# Minibinder variants against acyl-CoA-binding protein

Target, acyl-CoA-binding protein: MADLKAQFEQASKDVKDLSERPDNDTLLKLYALYKQGSEGDVNGPKPGFFDFVGTAKHEAWSKLKGTAPDEAQKKYVDLVKKLRG

Starting binder: GKSEKEVLRLIIIAALEVLFGIKPPKDLSYDSSSEESREKIKYLIGLNPKEVVKEVLKYAQEQIEESDDPENIGFDMEETEKKVLEKAEKYLNQ

In silico complex, binder last:
């Protein structure tokens, strides 16, 4: 029996071993849930104007503002399980 | 109408929506400490909107290829150019 934190850390490893690469939208959801679960609400400097990937990541993470870290961890674990089949 | 910088901003917003399915932040900033970014802005505002879309998508493709994010460069450049231009024109008419 693994606690939520252990499941979250294992999921972050499992996501790198997916048989099919998720689309950009799903990858952004994974990134955002991971950041919210590990660091909480969006923080740090905003990405530069032409940093399209960074802008997409920052925006996806910011939409989770207010989500409790353990809730984000649970959603991350569930999403990774879904992607693995 | 809209200033050349605002047109550029709307095109970038449209590109983000088409490429990543995100709704861009209201305060998307042109501010950059990079001289390279300021030179890109000067270059882009001298182009017509269709050419701006092409250049913006080239920059996005380069970033996707260089990042540790998805290696899937699976957008069709020609089809994406059409979608981005169409979406940007809708924003320009608001």
């Amino acid at each position: 029996m693994a606690d939520l934190k252990a499941q979250f850390e294992q999921a972050s490893k499992d996501v790198k071993d997916l048989s099919e690469r998720p689309d950009n939208d799903t990858l952004l959801k994974l990134y955002a849930l991971y950041k919210q679960g590990s660091e909480g609400d969006v923080n740090g400097p905003k990405p530069g104007f032409f940093d399209f990937v960074g802008t997409a990541k920052h925006e996806a993470w910011s939409k989770l503002k207010g989500t409790a870290p353990d809730e984000a961890q649970k959603k991350y674990v569930d999403l990774v399980k879904k992607l693995r089949g | 109408g809209k200033s050349e910088k605002e047109v550029l901003r709307l095109i970038i917003i449209a590109a983000l929506e088409v490429l990543f399915g995100i709704k861009p932040p209201k305060d998307l900033s042109y501010d950059s400490s990079s001289e390279e970014s300021r030179e890109k802005i000067k270059y882009l505002i001298g182009l017509n909107p269709k050419e701006v879309v092409k250049e913006v998508l080239k920059y996005a493709q380069e970033q996707i290829e260089e990042s540790d994010d998805p290696e899937n460069i699976g957008f069709d450049m020609e089809e994406t150019e059409k979608k981005v231009l169409e979406k940007a024109e809708k924003y320009l008419n608001q």

All structures and outcomes described here are predicted by computation, and none has been measured in an experiment.

## Trial 1: glutamine in place of Phe20

Glutamine in place of Phe20, in the binder's first helix, is expected to hurt. Neither this variant nor the starting design can be placed reliably on the target, so contacts cannot explain the result. The starting design remains the current lead.

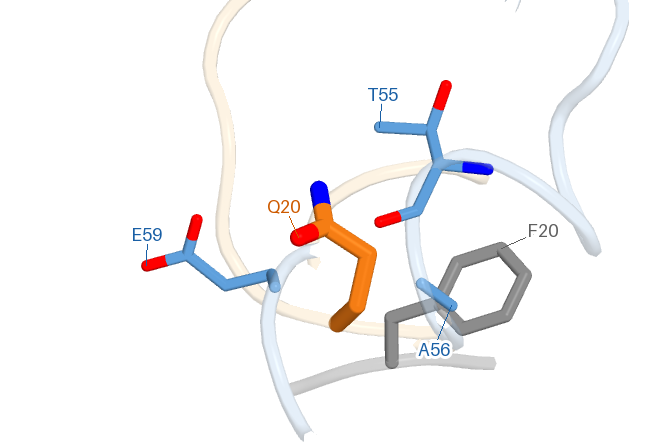
Glutamine (orange) in place of binder Phe20 (gray), with target Thr55, Ala56 and Glu59 in blue and the old binder overlaid on the new pose. Dashes in these pictures mark polar contacts in a single prediction; a bond that most other predictions lack is treated as absent in the text.

## Trial 2: arginine, valine and valine in place of Phe20, Leu44 and Glu71

With arginine in place of Phe20, valine in place of Leu44 in helix 2 and valine in place of loop residue Glu71, the design is expected to be a weaker binder. Its position on the target is again uncertain, and the loss cannot be assigned to any one mutation. None is kept.

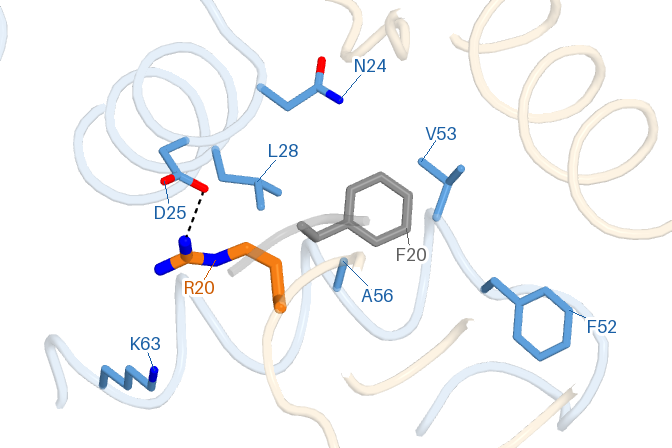
Arginine in place of binder Phe20, with target Asn24, Asp25, Leu28, Phe52, Val53, Ala56 and Lys63.

## Trial 3: glutamate in place of Phe20

Glutamate in place of the binder's Phe20 is predicted to be deleterious and is dropped. There is still no dependable model of the complex, though the glutamine and glutamate results together suggest that a polar side chain is a poor substitute for this hydrophobic ring.

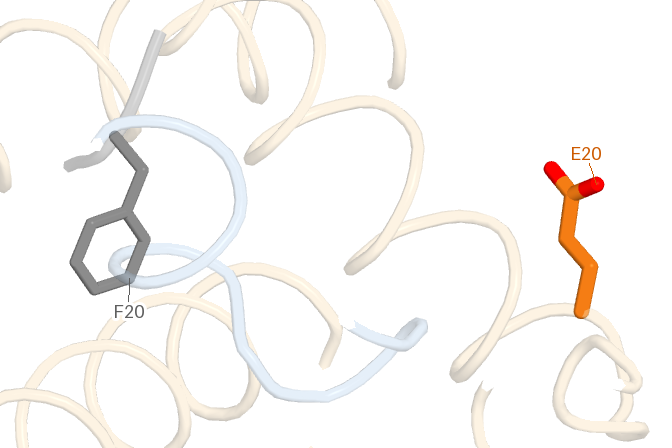
Glutamate in place of binder Phe20, with the old binder overlaid on the new pose and no target residue near enough to draw.

## Trial 4: phenylalanine in place of Pro70

Phenylalanine in place of Pro70, in a binder loop, is expected to help, and this variant becomes the current lead. The previously uncertain complex now has a defined arrangement. The new ring rests against target Leu27, Leu28, Val53 and Lys57, and the residue makes a backbone hydrogen bond to target Arg21.

The leucines, the valine and the aliphatic stretch of the lysine offer a greasy surface. A hydrophobic side chain with more reach than proline probably anchors the loop there, and releasing proline's backbone constraint may also contribute.

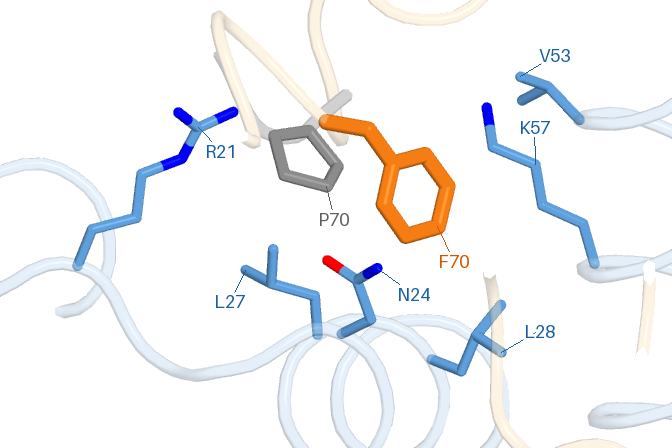
Phenylalanine in place of binder Pro70, with target Arg21, Asn24, Leu27, Leu28, Val53 and Lys57.

## Trial 5: lysine in place of Asp69

A binder with lysine in place of Asp69, in the same loop, underperforms the current lead in silico. The aspartate lies against target Lys57 and forms a salt bridge with it, whereas the new lysine only grazes target Leu27. Reversing the charge removes an attraction and may add repulsion, a likely reason for the loss. Asp69 stays.

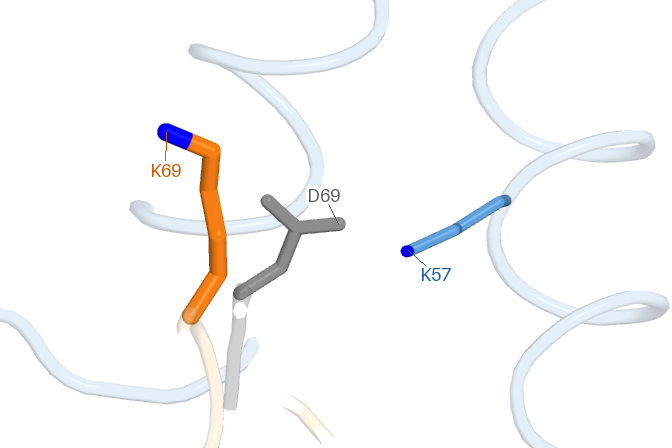
Lysine in place of binder Asp69, with target Lys57.

## Trial 6: phenylalanine in place of Gln63

In the binder's third helix, phenylalanine in place of Gln63 is predicted to be deleterious. The glutamine hydrogen-bonds to the backbone of target Phe50, Phe52 and Val53 and sits against target Asp51 and Phe52. The replacement contacts target Phe50 and Asp51 without those bonds, and binder Tyr59 also loses contact with target Phe52.

Exposed backbone needs a polar partner, a role that an amide can fill and a phenyl ring cannot. That probably explains the result, and Gln63 is retained.

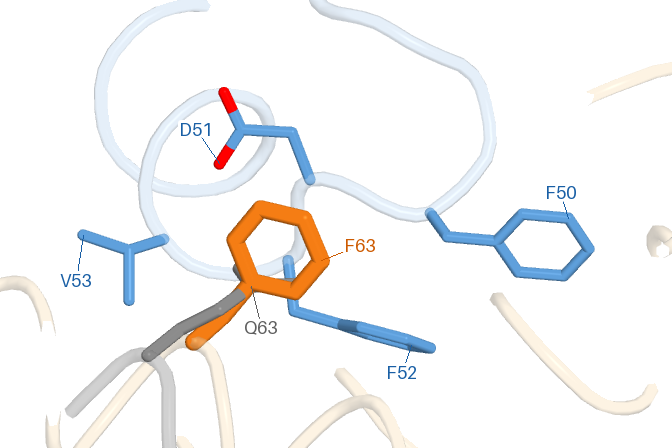
Phenylalanine in place of binder Gln63, with target Phe50, Asp51, Phe52 and Val53.

## Trial 7: methionine, methionine and leucine in place of Tyr59, Phe70 and Ile73

The design with methionine in place of Tyr59, methionine in place of Phe70 and leucine in place of Ile73 is expected to be a stronger binder. All three mutations pass into the current lead.

In binder helix 3, Tyr59 touches target Phe50 and Phe52, while Met59 here touches only Phe52. In the binder loop, Met70 keeps the ring's contacts with target Leu27, Leu28, Val53 and Lys57 but lacks the backbone hydrogen bond to Arg21. Binder Leu73 reaches target Asn24 and Leu27, where isoleucine has no consistent contact. Nearby, binder Asp69 no longer nestles against target Lys57.

The added hydrophobic contact at position 73 is a plausible contributor, but no mutation is tested alone, so the gain belongs to the set.

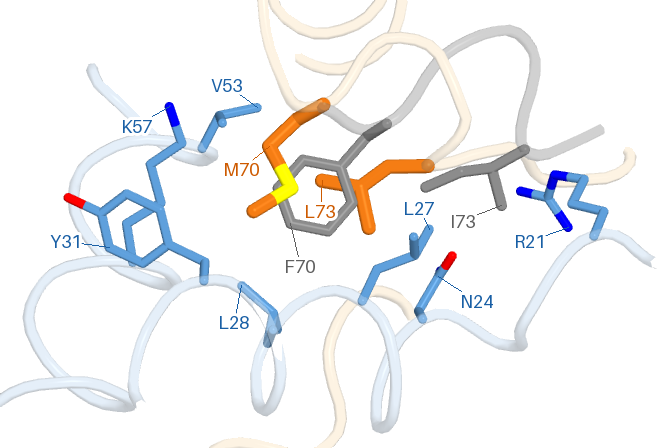
Methionine in place of binder Phe70 and leucine in place of Ile73, with target Arg21, Asn24, Leu27, Leu28, Tyr31, Val53 and Lys57.

## Trial 8: alanine in place of Phe20

Alanine in place of binder Phe20 is expected to hurt. In the current lead, the ring fits against a hydrophobic patch made of target Leu28, Phe52, Val53 and Ala56. Alanine only brushes target Asp25, Leu28 and Ala56. Being nonpolar appears insufficient here without the bulk to span the patch, and Phe20 stays.

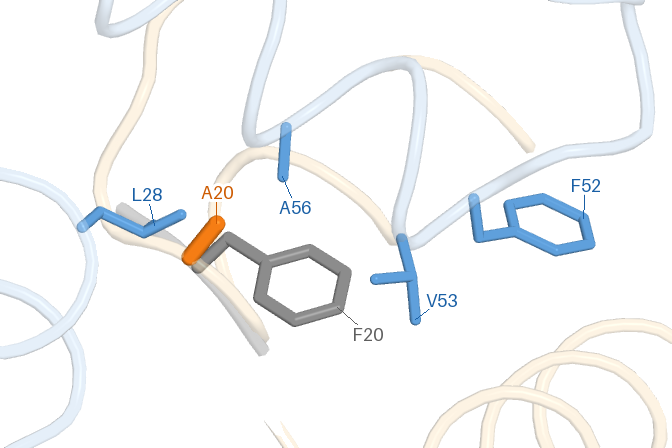
Alanine in place of binder Phe20, with target Leu28, Phe52, Val53 and Ala56.

## Trial 9: isoleucine in place of Leu44

Isoleucine in place of Leu44, in binder helix 2, underperforms in silico and is not kept. Both side chains contact target Phe50. Elsewhere, binder Leu8 gains contact with that ring and binder Glu71 forms a salt bridge with target Arg21, while binder Phe20 loses touch with target Phe52.

These mixed shifts do not clearly explain the outcome. Isoleucine branches closer to the backbone and may suit this helix less well.

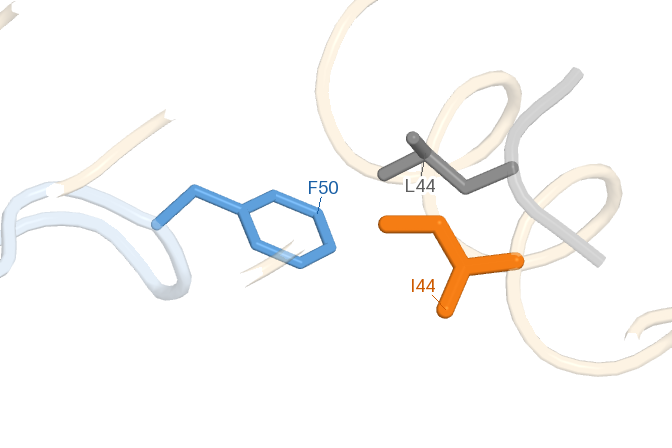
Isoleucine in place of binder Leu44, with target Phe50.

## Trial 10: isoleucine in place of Ser37

Isoleucine in place of Ser37, also in binder helix 2, is predicted to be neutral. Serine skims target Phe50 and isoleucine makes fuller contact, while the salt bridge between binder Glu71 and target Arg21 appears again. The added contacts bring no evident advantage, and the current lead keeps its serine.

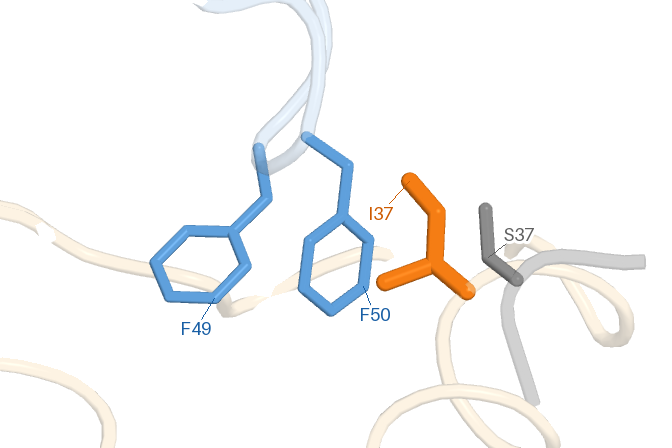
Isoleucine in place of binder Ser37, with target Phe49 and Phe50.

## Trial 11: tyrosine in place of Phe20

With tyrosine in place of Phe20, the design is expected to be a weaker binder. Tyrosine still meets target Phe52 and Ala56 but loses Leu28 and Val53. A new salt bridge between binder Asp27 and target Lys46 does not rescue the variant.

The hydroxyl may be hard to accommodate against nonpolar side chains. Every replacement tried so far is consistent with a need for both size and hydrophobicity at this position, and phenylalanine is retained.

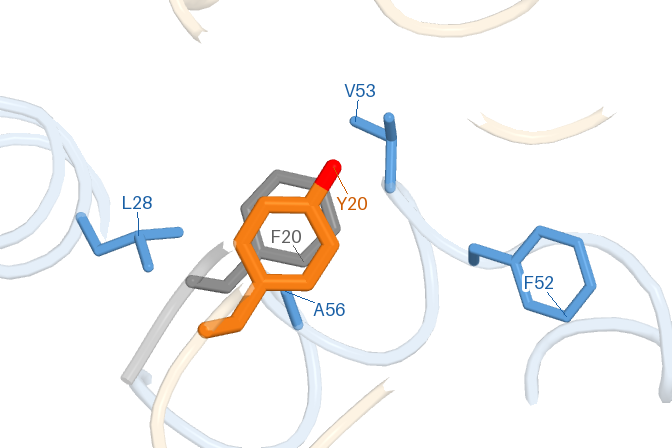
Tyrosine in place of binder Phe20, with target Leu28, Phe52, Val53 and Ala56.

## Trial 12: tyrosine in place of Gln63

Tyrosine in place of binder Gln63 is predicted to be strongly deleterious. Like phenylalanine, it lies against target Phe50 and Asp51 and gives up the hydrogen bonds to the backbone of target Phe50, Phe52 and Val53. Close packing with the latter two also disappears.

Although tyrosine can form hydrogen bonds, its hydroxyl sits at the end of a long, rigid ring and presumably cannot reproduce the amide's geometry. Gln63 stays.

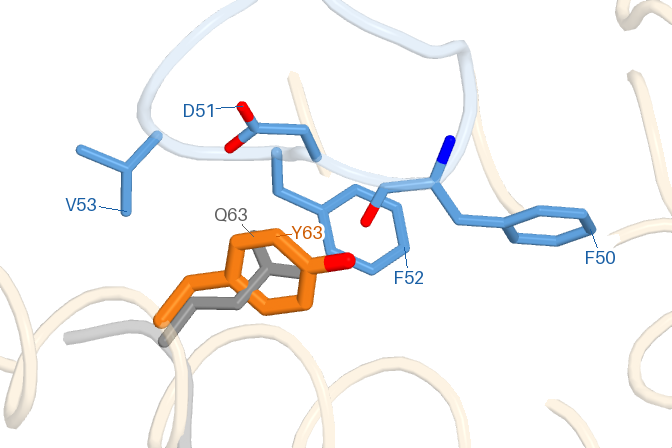
Tyrosine in place of binder Gln63, with target Phe50, Asp51, Phe52 and Val53.

## Trial 13: serine in place of Asn72

Serine in place of Asn72, in a binder loop, is expected to make little difference. Asparagine contacts target Leu27 and has a backbone hydrogen bond to target Arg21, while serine has no lasting partner on the target. Binder Phe20 also loses contact with target Phe52. These interactions seem dispensable, but with no gain the mutation is not adopted.

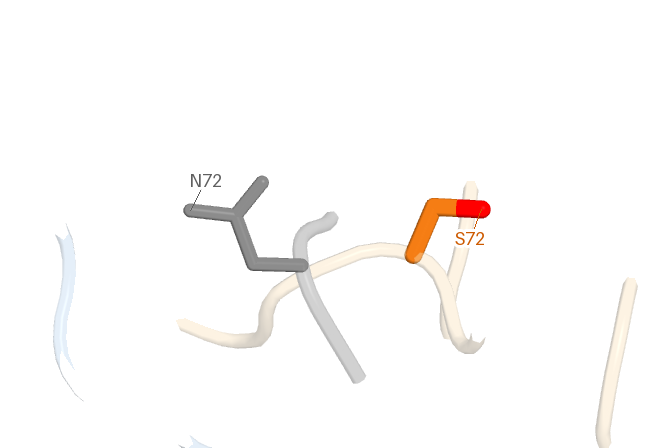
Serine in place of binder Asn72, with the old binder overlaid on the new pose and no target residue within drawing range.

## Trial 14: tyrosine in place of Leu16

Tyrosine in place of Leu16, in binder helix 1, is predicted to be beneficial and joins the current lead. It preserves leucine's contacts with target Phe52 and Thr55 and adds a hydrogen bond to Thr55. A ring tipped with a hydroxyl seems well matched to a spot where an aromatic residue adjoins a polar one.

Binder Asp27 also gains a salt bridge with target Lys46. That bridge accompanies a loss in trial 11, so it does not guarantee an improvement.

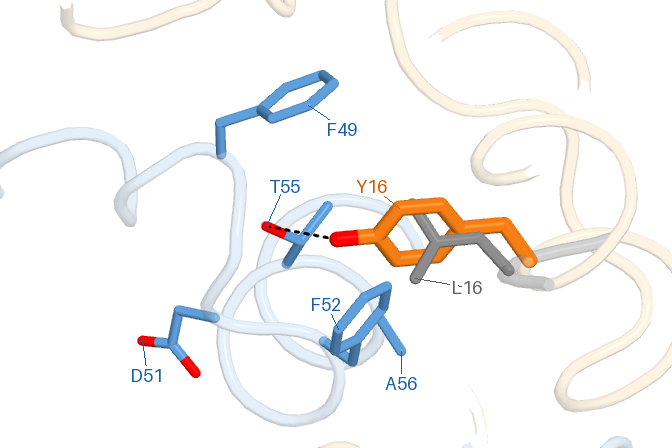
Tyrosine in place of binder Leu16, with target Phe49, Asp51, Phe52, Thr55 and Ala56.

## Trial 15: methionine in place of Ser29

A binder with methionine in place of loop residue Ser29 performs about as well as the current lead in silico. Either side chain makes only glancing contact with target Phe49, so the extra length apparently finds no useful surface. Ser29 remains.

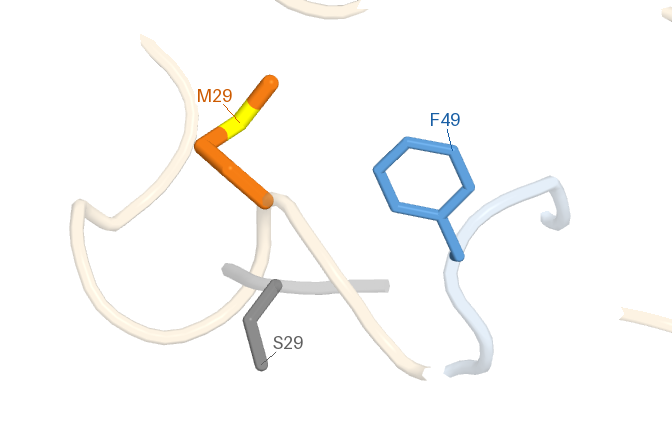
Methionine in place of binder Ser29, with target Phe49.

## Trial 16: lysine in place of Tyr30

At the next binder position, lysine in place of Tyr30 is predicted to be neutral. Tyrosine leans on target Phe49, whereas lysine makes no persistent contact with the target. This aromatic pairing seems to contribute little, though Tyr30 stays in the current lead.

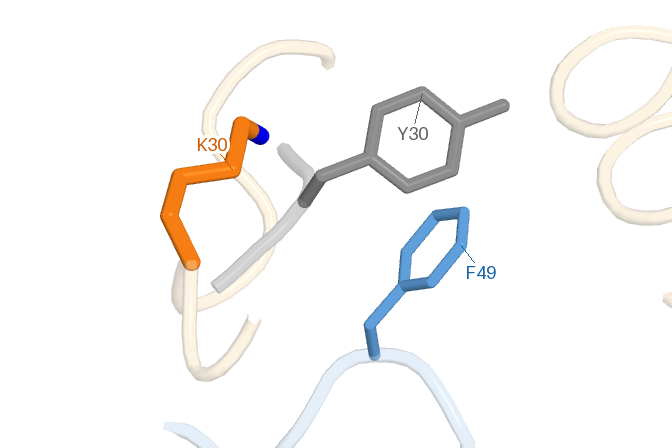
Lysine in place of binder Tyr30, with target Phe49.

## Trial 17: asparagine in place of Arg9

Asparagine in place of Arg9, in binder helix 1, is expected neither to help nor to hurt, and is not carried forward. Both residues only just reach target Phe49, and binder Ile12 loses contact with target Phe50 at no apparent cost. Position 9 looks peripheral to the interface.

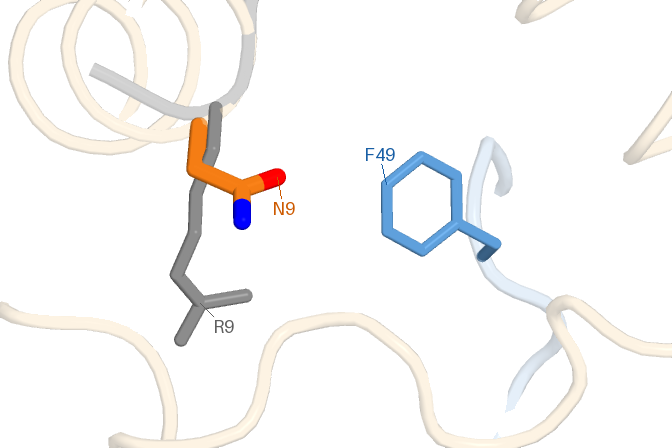
Asparagine in place of binder Arg9, with target Phe49.

## Trial 18: isoleucine in place of Ala60

Isoleucine in place of Ala60, in binder helix 3, outperforms the current lead in silico and is kept. Both residues contact target Phe52. Binder Phe20 and Gln63 cease to press against that ring, and binder Ile12 loses contact with target Phe50.

The contacts alone do not explain the gain. One possibility is that the larger side chain fills the space beside target Phe52 more snugly.

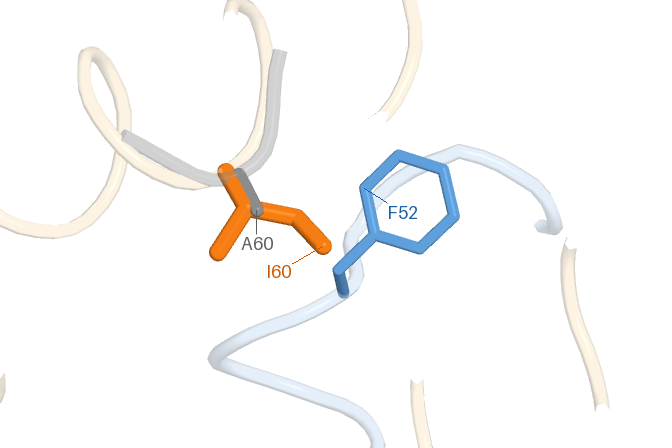
Isoleucine in place of binder Ala60, with target Phe52.

## The final design

The variant from trial 18 is the best of the series. It is expected to be a far stronger binder than the starting design, and its interface is modelled with confidence. It carries tyrosine in place of Leu16, methionine in place of Tyr59, isoleucine in place of Ala60, methionine in place of Pro70 and leucine in place of Ile73.

Final binder: GKSEKEVLRLIIIAAYEVLFGIKPPKDLSYDSSSEESREKIKYLIGLNPKEVVKEVLKMIQEQIEESDDMENLGFDMEETEKKVLEKAEKYLNQ

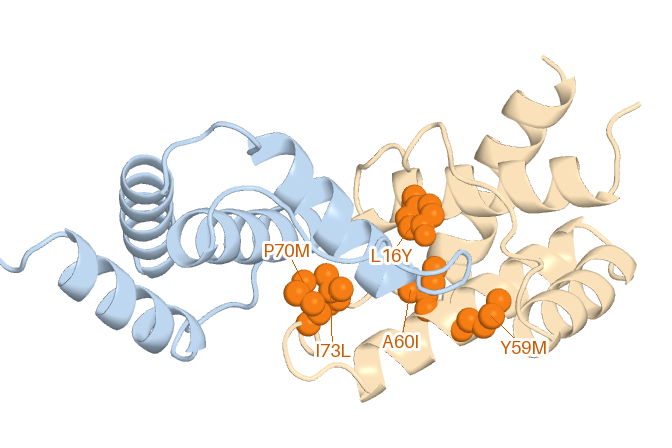
The whole final complex, with the target in pale blue, the binder in pale orange and side chains that differ from the start as orange spheres.

## What this target wants from a binder

The predictions favor hydrophobic cover over neighbouring parts of the target. Binder Ile12, Tyr16, Val56, Met59 and Ile60 surround target Phe52, with isoleucine preferred to alanine at position 60. Binder Phe20 supplies a large nonpolar ring against target Leu28 and Ala56, and binder Leu44 helps cover target Phe50. Binder position 70 calls for a sizeable hydrophobic side chain against target Leu27, Leu28, Val53 and Lys57. Phenylalanine serves there, as does methionine in combination with binder Met59 and Leu73.

They also favor well-placed polar groups: the amide of binder Gln63 for the backbone of target Phe50, Phe52 and Val53, the negative charge of binder Asp69 for target Lys57, and the hydroxyl of binder Tyr16 for target Thr55.

On the binder, the predictions argue against aromatic rings at position 63, lysine at 69, proline at 70, isoleucine at 44, and small or polar residues at 20, even tyrosine. The mutations tried at binder positions 9, 29, 30, 37 and 72 matter little, so gaining or losing a contact is not by itself a guide to which design is favored.